The surface we are looking at belongs to a DUF5071 domain-containing protein from an unclassified Chryseobacterium. It is mostly helical, with a few loop residues, and it offers a neighbouring tyrosine and tryptophan along with several acidic side chains. Covering it is a nanobody of 124 residues. Every structure and every effect on binding here is a computed prediction, and none has been measured.

Here is the target: MNLNQLIPKDKSDLLPAYRLEDYKYEEIKSIIPQLMEWLQDMNWPVAGILAENLLRYQDDIEDEIMFVLNTNDEVWKYWVISIFGKSTKSKKIQERINQIATHPTPTEVIDEVNLVAIEVIKFAKWS

And here is the starting nanobody: QVQLVESGGGLVQAGDSLRLACAASGITISSYEMGWFRQAPGKEREYIARISKRGSHKYYADSVKGRYTISRDNAKNTAYLQMNSLKPEDTANYYCAAASSTPIFFREEDFDYWGQGTQVTVSS

This is the structural model for those sequences.
Amino acid sequence: MNLNQLIPKDKSDLLPAYRLEDYKYEEIKSIIPQLMEWLQDMNWPVAGILAENLLRYQDDIEDEIMFVLNTNDEVWKYWVISIFGKSTKSKKIQERINQIATHPTPTEVIDEVNLVAIEVIKFAKWS
Amino acid sequence: QVQLVESGGGLVQAGDSLRLACAASGITISSYEMGWFRQAPGKEREYIARISKRGSHKYYADSVKGRYTISRDNAKNTAYLQMNSLKPEDTANYYCAAASSTPIFFREEDFDYWGQGTQVTVSS
């Protein structure tokens, strides 16, 4: 199977994003990093559909989520925390979100990454 | 009791500008994401703009991008929508909405509070 057919080609290419529902994580795990890149701008029509599908795999994609949280792309971090933060069972992700909420960098403050981290902690049930 | 009250609507000609305001009471909007929706006659409500709690993240639907600007003045507890270069297809009831959690999916159910709407009519 050609997995490249499951990666949207532009912001309006909705069919690949919808088709992800038909696949198990093990079938598509190699393209997860490319799918995560579409979460850099949640204003795109395709991004919301991808977010819903990636949430179903959240327990399997800890490393890909942590990769984003450790970049300097604050908008990407803002959305990844917003999408995955409340429901994550990963202690690594929870600890990273707490660090951002309590000891943010200046760019994390400017782009409201600390505020979304605080929101996630307030509404999450992490125990 | 939470209230969101829209104002600034009216009848204008194509090419005109309008500024909508959404005054909130019962909540402090600095803790809320603010959004604007519109509903044209016979159509489903359309999500058109969103602004994050401090304003660093903004969203616009493609139908209004470049013509509309969302803003907020948290000190006045008010959100705004500046609408420029209005077209007859912009004719709709415009609603503001507030969400306590970041509305990831931009659905009506993501928003906790809604205004009553203000009518904008753009004649050709």
């Amino acid at each position: 199977m050609n997995l490249n057919q499951l990666i949207p080609k532009d912001k309006s290419d909705l069919l690949p994003a919808y088709r992800l529902e038909d696949y198990k994580y093990e079938e598509i795990k190699s393209i997860i990093p490319q799918l995560m890149e579409w979460l850099q701008d949640m204003n795109w029509p395709v991004a919301g559909i991808l977010a819903e599908n990636l949430l179903r795999y959240q327990d399997d994609i800890e490393d890909e989520i942590m990769f984003v949280l450790n970049t300097n792309d604050e908008v990407w971090k803002y959305w990844v925390i917003s999408i995955f933060g409340k429901s994550t069972k990963s202690k690594k992700i929870q600890e990273r979100i707490n660090q951002i909420a309590t000891h943010p960098t200046p760019t994390e403050v400017i782009d409201e990454v600390n505020l979304v981290a605080i929101e996630v902690i307030k509404f999450a049930k992490w125990s | 009791q939470v209230q969101l009250v829209e104002s600034g609507g009216g009848l204008v000609q194509a090419g005109d500008s309008l500024r909508l305001a959404c005054a909130a009471s019962g909540i402090t909007i600095s803790s809320y994401e603010m959004g604007w929706f519109r509903q044209a006659p016979g159509k489903e409500r359309e999500y058109i703009a969103r602004i994050s709690k401090r304003g660093s993240h903004k969203y616009y639907a493609d139908s209004v991008k470049g013509r509309y600007t969302i803003s907020r003045d948290n000190a006045k507890n008010t959100a705004y929508l500046q609408m420029n270069s209005l077209k007859p297809e912009d004719t709709a009831n415009y609603y503001c909405a507030a969400a306590s959690s970041t509305p990831i999916f931009f659905r009506e159910e993501d928003f906790d509070y809604w205004g009553q709407g203000t009518q904008v009519t753009v004649s050709s």

Numbering runs sequentially along each chain, without an antibody numbering scheme. At the outset, the nanobody's CDR2 loop gathers around target E112, hydrogen bonding to it through backbone and side chains. CDR3 lies across target Y78, W79 and S82, and reaches target E119 and E52.

We begin with R54D+S101T. Relative to the starting design, the pair makes the predicted interaction much weaker. Binder R54 originally rests against target E112 and L115, while binder S101 hydrogen bonds to target K86. The variant cannot be placed reliably on the target, so we have no new contacts to compare. An aspartate beside target E112 may be repelled, but we cannot separate the two substitutions.

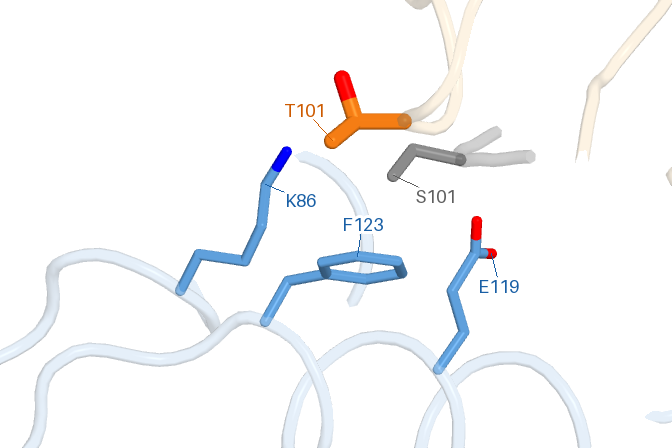
Here is S101T near target K86, E119 and F123, with the old side chain gray, the new one orange and target residues blue. In every panel, a dashed line is a polar contact in that particular model; a bond that most other predictions lack is treated as absent in the text.

S56A leaves the nanobody a stronger binder in the prediction. The serine hydroxyl hydrogen bonds to target E112. Alanine gives that up, keeps the backbone bond, and sits against target D111 as well as E112, while binder H57 loses its packing with E112. Perhaps the backbone already serves this glutamate well enough that a snug methyl group is worth more than a hydroxyl. This becomes the running best.

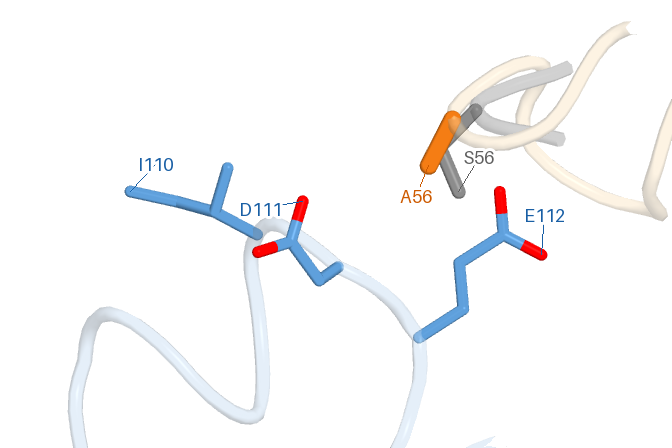
S56A is shown beside target I110, D111 and E112.

For F106Y, the computed verdict is that the nanobody binds about as well as before. Phenylalanine lies against target M42 and N43, whereas tyrosine only grazes them. That looser contact carries no evident cost, but nothing is gained, so we keep phenylalanine.

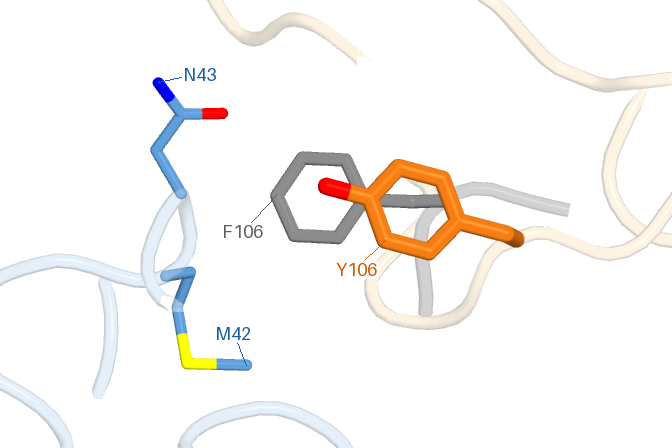
F106Y appears with target M42 and N43.

Swapped into the running best, S101L boosts predicted binding. This CDR3 position trades its hydrogen bond to target K86 for packing against target E119 and F123. Elsewhere, binder E33 loses its bond to target Y78, and binder H57 leaves target V75. An exposed hydrogen bond competes with water, so covering a phenylalanine ring is plausibly the better bargain. We carry S101L forward with S56A.

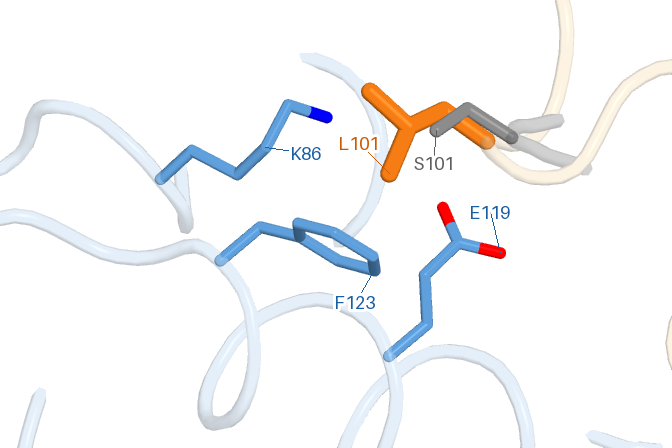
S101L is drawn among target K86, E119 and F123.

The S100P variant is expected to lose affinity. Both serine and proline merely brush target E119, and the E33 and H57 contacts that the binder just lost actually return. The contacts don't explain this result, although proline might constrain CDR3 unfavorably.

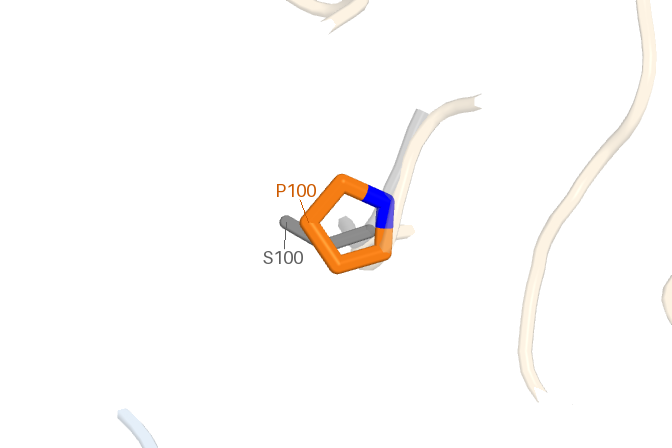
This is S100P, with no target residue near enough to draw.

So, A56S versus the running best: the variant is predicted to bind more weakly. Serine recovers its side-chain hydrogen bond to target E112 and gives up the packing against target D111. We have now seen this comparison in both directions, and the extra hydrogen bond comes with the poorer design each time. Alanine stays.

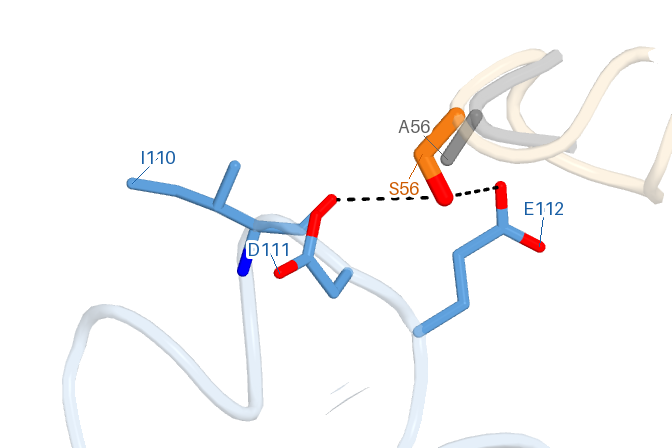
A56S sits alongside target I110, D111 and E112.

Relative to the running best, T102S+F105K makes the modelled interaction far weaker. At binder position 102, serine keeps the hydrogen bonds to target E119 and adds one to target Y78, but loses threonine's packing against target Y78 and W79. At binder position 105, lysine still meets target G48 and E52, and adds a salt bridge to that glutamate. The new polar contacts apparently cannot replace the lost methyl group and ring, though either substitution could be responsible.

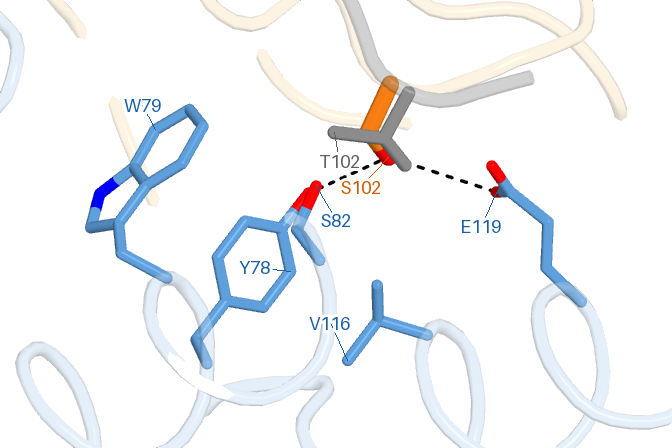
T102S is shown with target Y78, W79, S82, V116 and E119.

S52F+K53R leaves us with a stronger predicted binder. In CDR2, S52 hydrogen bonds to target E112; phenylalanine instead presses against target Y78, W79 and E112. Next door, arginine preserves lysine's salt bridge to target E119 and backbone bond to target E112, and adds contact with target L115. Binder H57 also shifts, leaving target Y78 for V75 and bonding to the side chain of target D111 instead of its backbone. Burying the aromatic pair is an attractive explanation, but arginine may contribute too. Both substitutions join the running best.

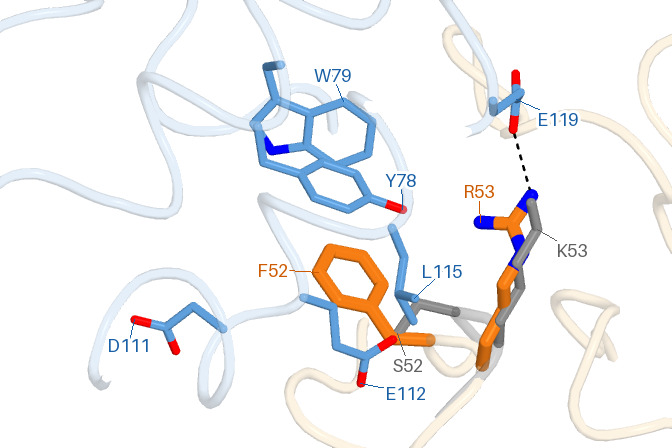
S52F+K53R appears amid target Y78, W79, D111, E112, L115 and E119.

The prediction for R53W is that it makes the nanobody bind much worse. Tryptophan spreads over target Y78, L115, V116 and E119, but the salt bridge to E119 disappears, and binder T102 loses its hydrogen bonds to the same glutamate. The likely lesson is that broader packing does not pay for depriving a charged group of its partners.

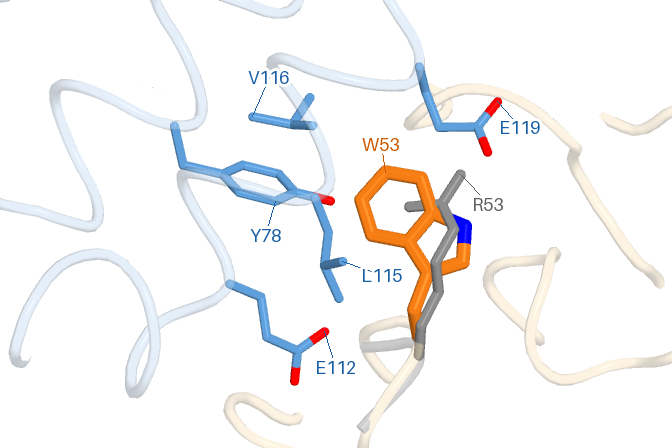
R53W is seen with target Y78, E112, L115, V116 and E119.

Introduced into the running best, H57I severely impairs computed binding. Histidine touches target V75 and hydrogen bonds to target D111; isoleucine only leans on D111. The disturbance spreads along CDR2: G55 and A56 lose their backbone bonds to target E112. That glutamate gains a salt bridge with binder R53, but also lies near the like charge of binder E33. Histidine may therefore help hold the loop in register.

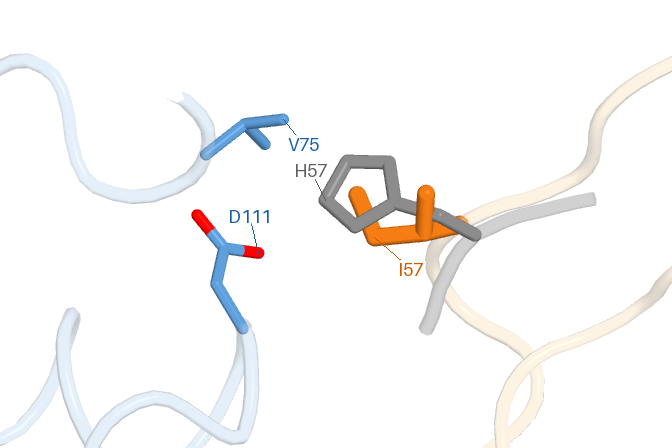
H57I is drawn next to target V75 and D111.

The F105G variant is predicted to lose a great deal of affinity. The phenylalanine ring covers target G48 and E52, and glycine makes no lasting contact. Binder F106 also comes away from target W79. A glycine in a helix, like target G48, leaves room for a ring to lie close, so we have probably uncovered a useful patch and perhaps loosened CDR3 as well.

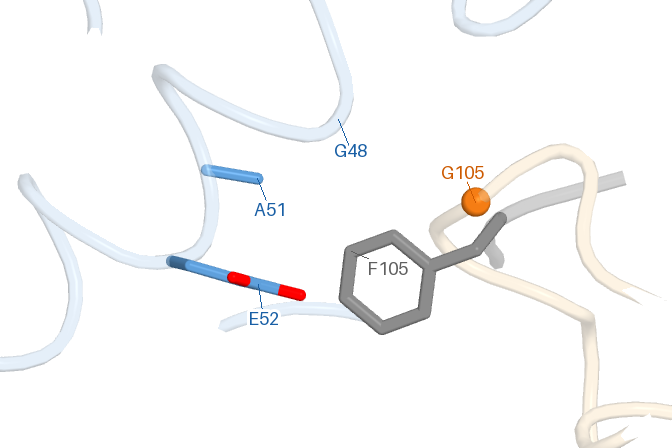
F105G faces target G48, A51 and E52.

Now F52S+F106H versus the running best: the variant binds more weakly in the model. Binder position 52 returns to hydrogen bonding with target E112 and lets go of target Y78 and W79. Binder position 106 exchanges packing against target M42, N43 and W79 for a hydrogen bond to the M42 backbone. Both substitutions uncover that tryptophan, a plausible cost that we cannot divide between them.

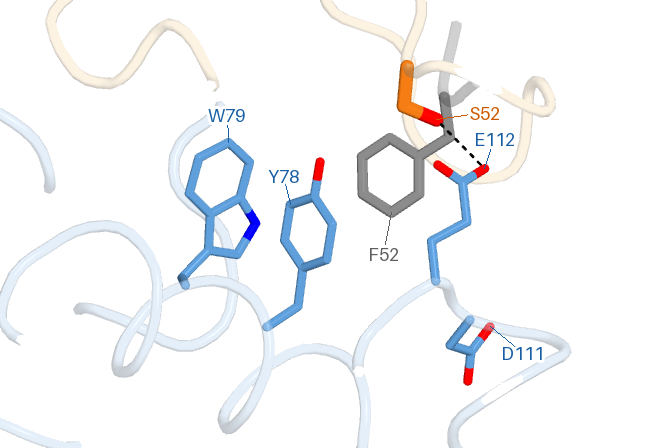
F52S is shown against target Y78, W79, D111 and E112.

Compared with the running best, E33V+F52S weakens the predicted interaction. In CDR1, E33 hydrogen bonds to target Y78 in the running best, and valine finds no stable partner. Serine at binder position 52 again forfeits the aromatic packing, and binder Y59 loses contact with target W79. This fits a useful role for binder F52, although its removal again comes with another substitution.

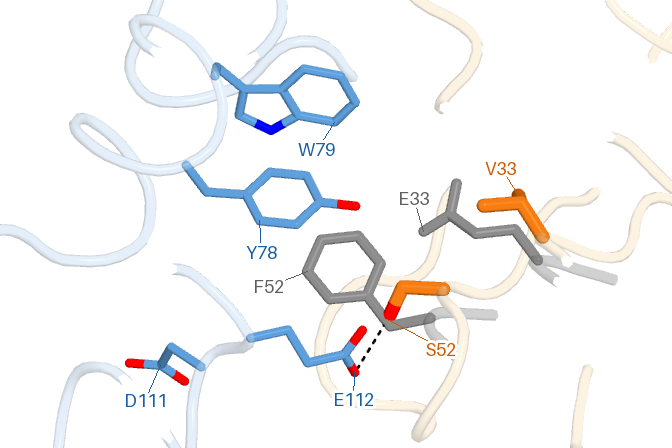
E33V+F52S appears with target Y78, W79, D111 and E112.

Y59L is expected to leave the nanobody a weaker binder. At this CDR2 position, leucine touches target N43 and W79 just as tyrosine does, so the direct contacts tell us little. However, binder F106 loses its contact with target W79, suggesting that the tyrosine helps organize the packing around it.

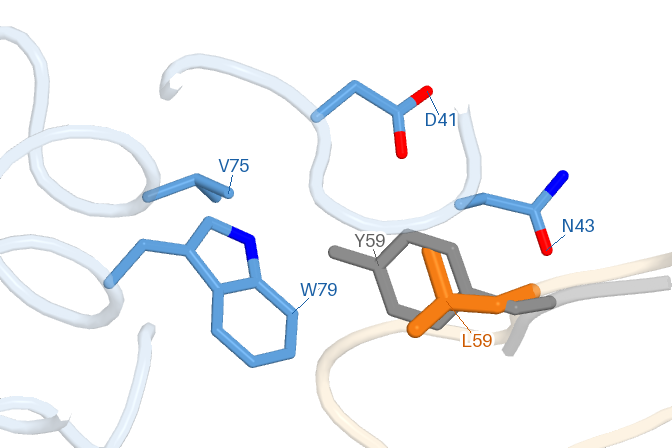
Y59L is pictured with target D41, N43, V75 and W79.

With L101E, the computed call is that the nanobody binds essentially no differently. Glutamate keeps leucine's packing against target E119 and F123 and adds a salt bridge to target K86, while bringing its negative charge close to E119. Attraction and repulsion may cancel. What leucine and glutamate share, and serine lacks, is the reach to make that packing. Leucine remains in place.

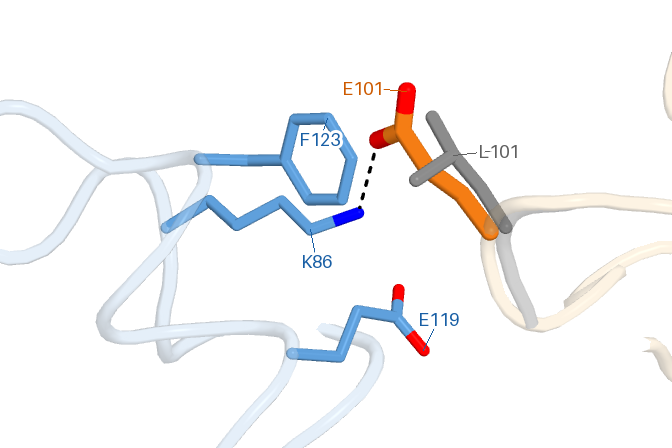
L101E lies near target K86, E119 and F123.

Swapped into the running best, R50G+F106I sharply reduces predicted binding. Binder R50 only skims target W79, while binder F106 lies against target M42, N43 and W79. Neither replacement holds a steady contact, and the backbone of binder Y60 loses its bond to target N43. Since tyrosine at 106 was tolerated earlier with little contact, we should hesitate to blame isoleucine alone; glycine at 50 might remove support for neighbouring side chains.

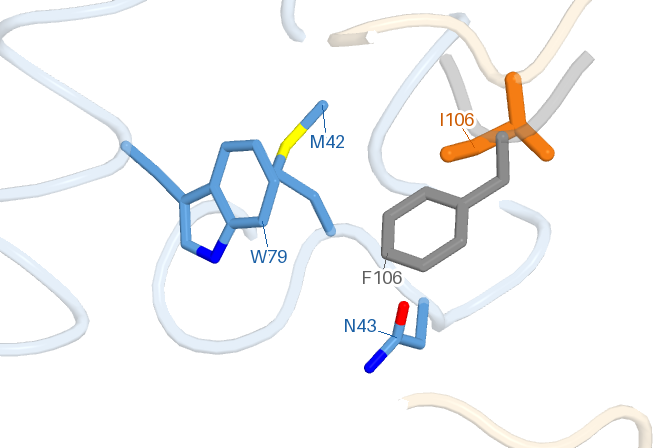
F106I is shown beside target M42, N43 and W79.

The T102L variant is predicted to lose affinity. Threonine fits against target Y78 and V116 and hydrogen bonds to target E119 through both backbone and hydroxyl. Leucine instead contacts target S82, K86 and V120, and those bonds vanish, along with the salt bridge from binder R53 to target E119. It seems too bulky and too nonpolar for threonine's site.

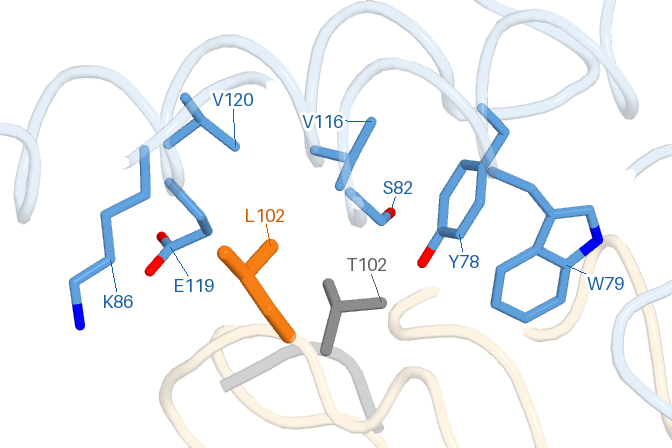
T102L is drawn with target Y78, W79, S82, K86, V116, E119 and V120.

The best design overall is therefore S52F+K53R+A56 and L101 in place, that is, S52F+K53R+S56A+S101L. It is predicted to bind far better than the starting nanobody, and its interface is modelled with confidence.

Here is its sequence: QVQLVESGGGLVQAGDSLRLACAASGITISSYEMGWFRQAPGKEREYIARIFRRGAHKYYADSVKGRYTISRDNAKNTAYLQMNSLKPEDTANYYCAAASLTPIFFREEDFDYWGQGTQVTVSS

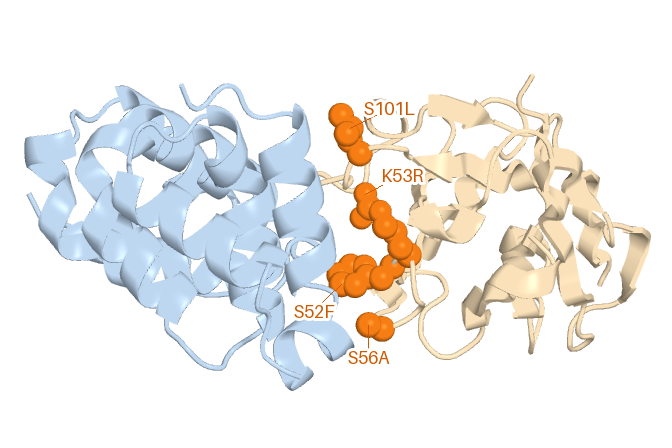
The whole complex shows the target in pale blue and the binder in pale orange, with side chains that differ from the start as orange spheres.

So what does this target want from a binder? Around target D111 and E112, the predictions favor a CDR2 loop that offers backbone hydrogen bonds from positions 53 to 56, with alanine at 56 and histidine at 57. At target E119, they favor a positive side chain at binder position 53 and a small residue that both bonds and packs, threonine, at 102.

Elsewhere they favor cover: phenylalanine at binder position 105 over target G48 and E52, tyrosine at 59 beside target W79, and probably phenylalanine at 52 over target Y78 and W79. Binder position 101 does well with enough length to reach target F123, whether leucine or glutamate, and 106 accepts phenylalanine or tyrosine.

The predictions argue against bulky hydrophobic residues that strip target E119 of its partners, and against isoleucine at binder position 57, proline at 100 and glycine at 105. Acid at 54 and glycine at 50 are suspect, though seen only in pairs. And they repeatedly disfavor giving up close packing for an extra hydrogen bond or salt bridge.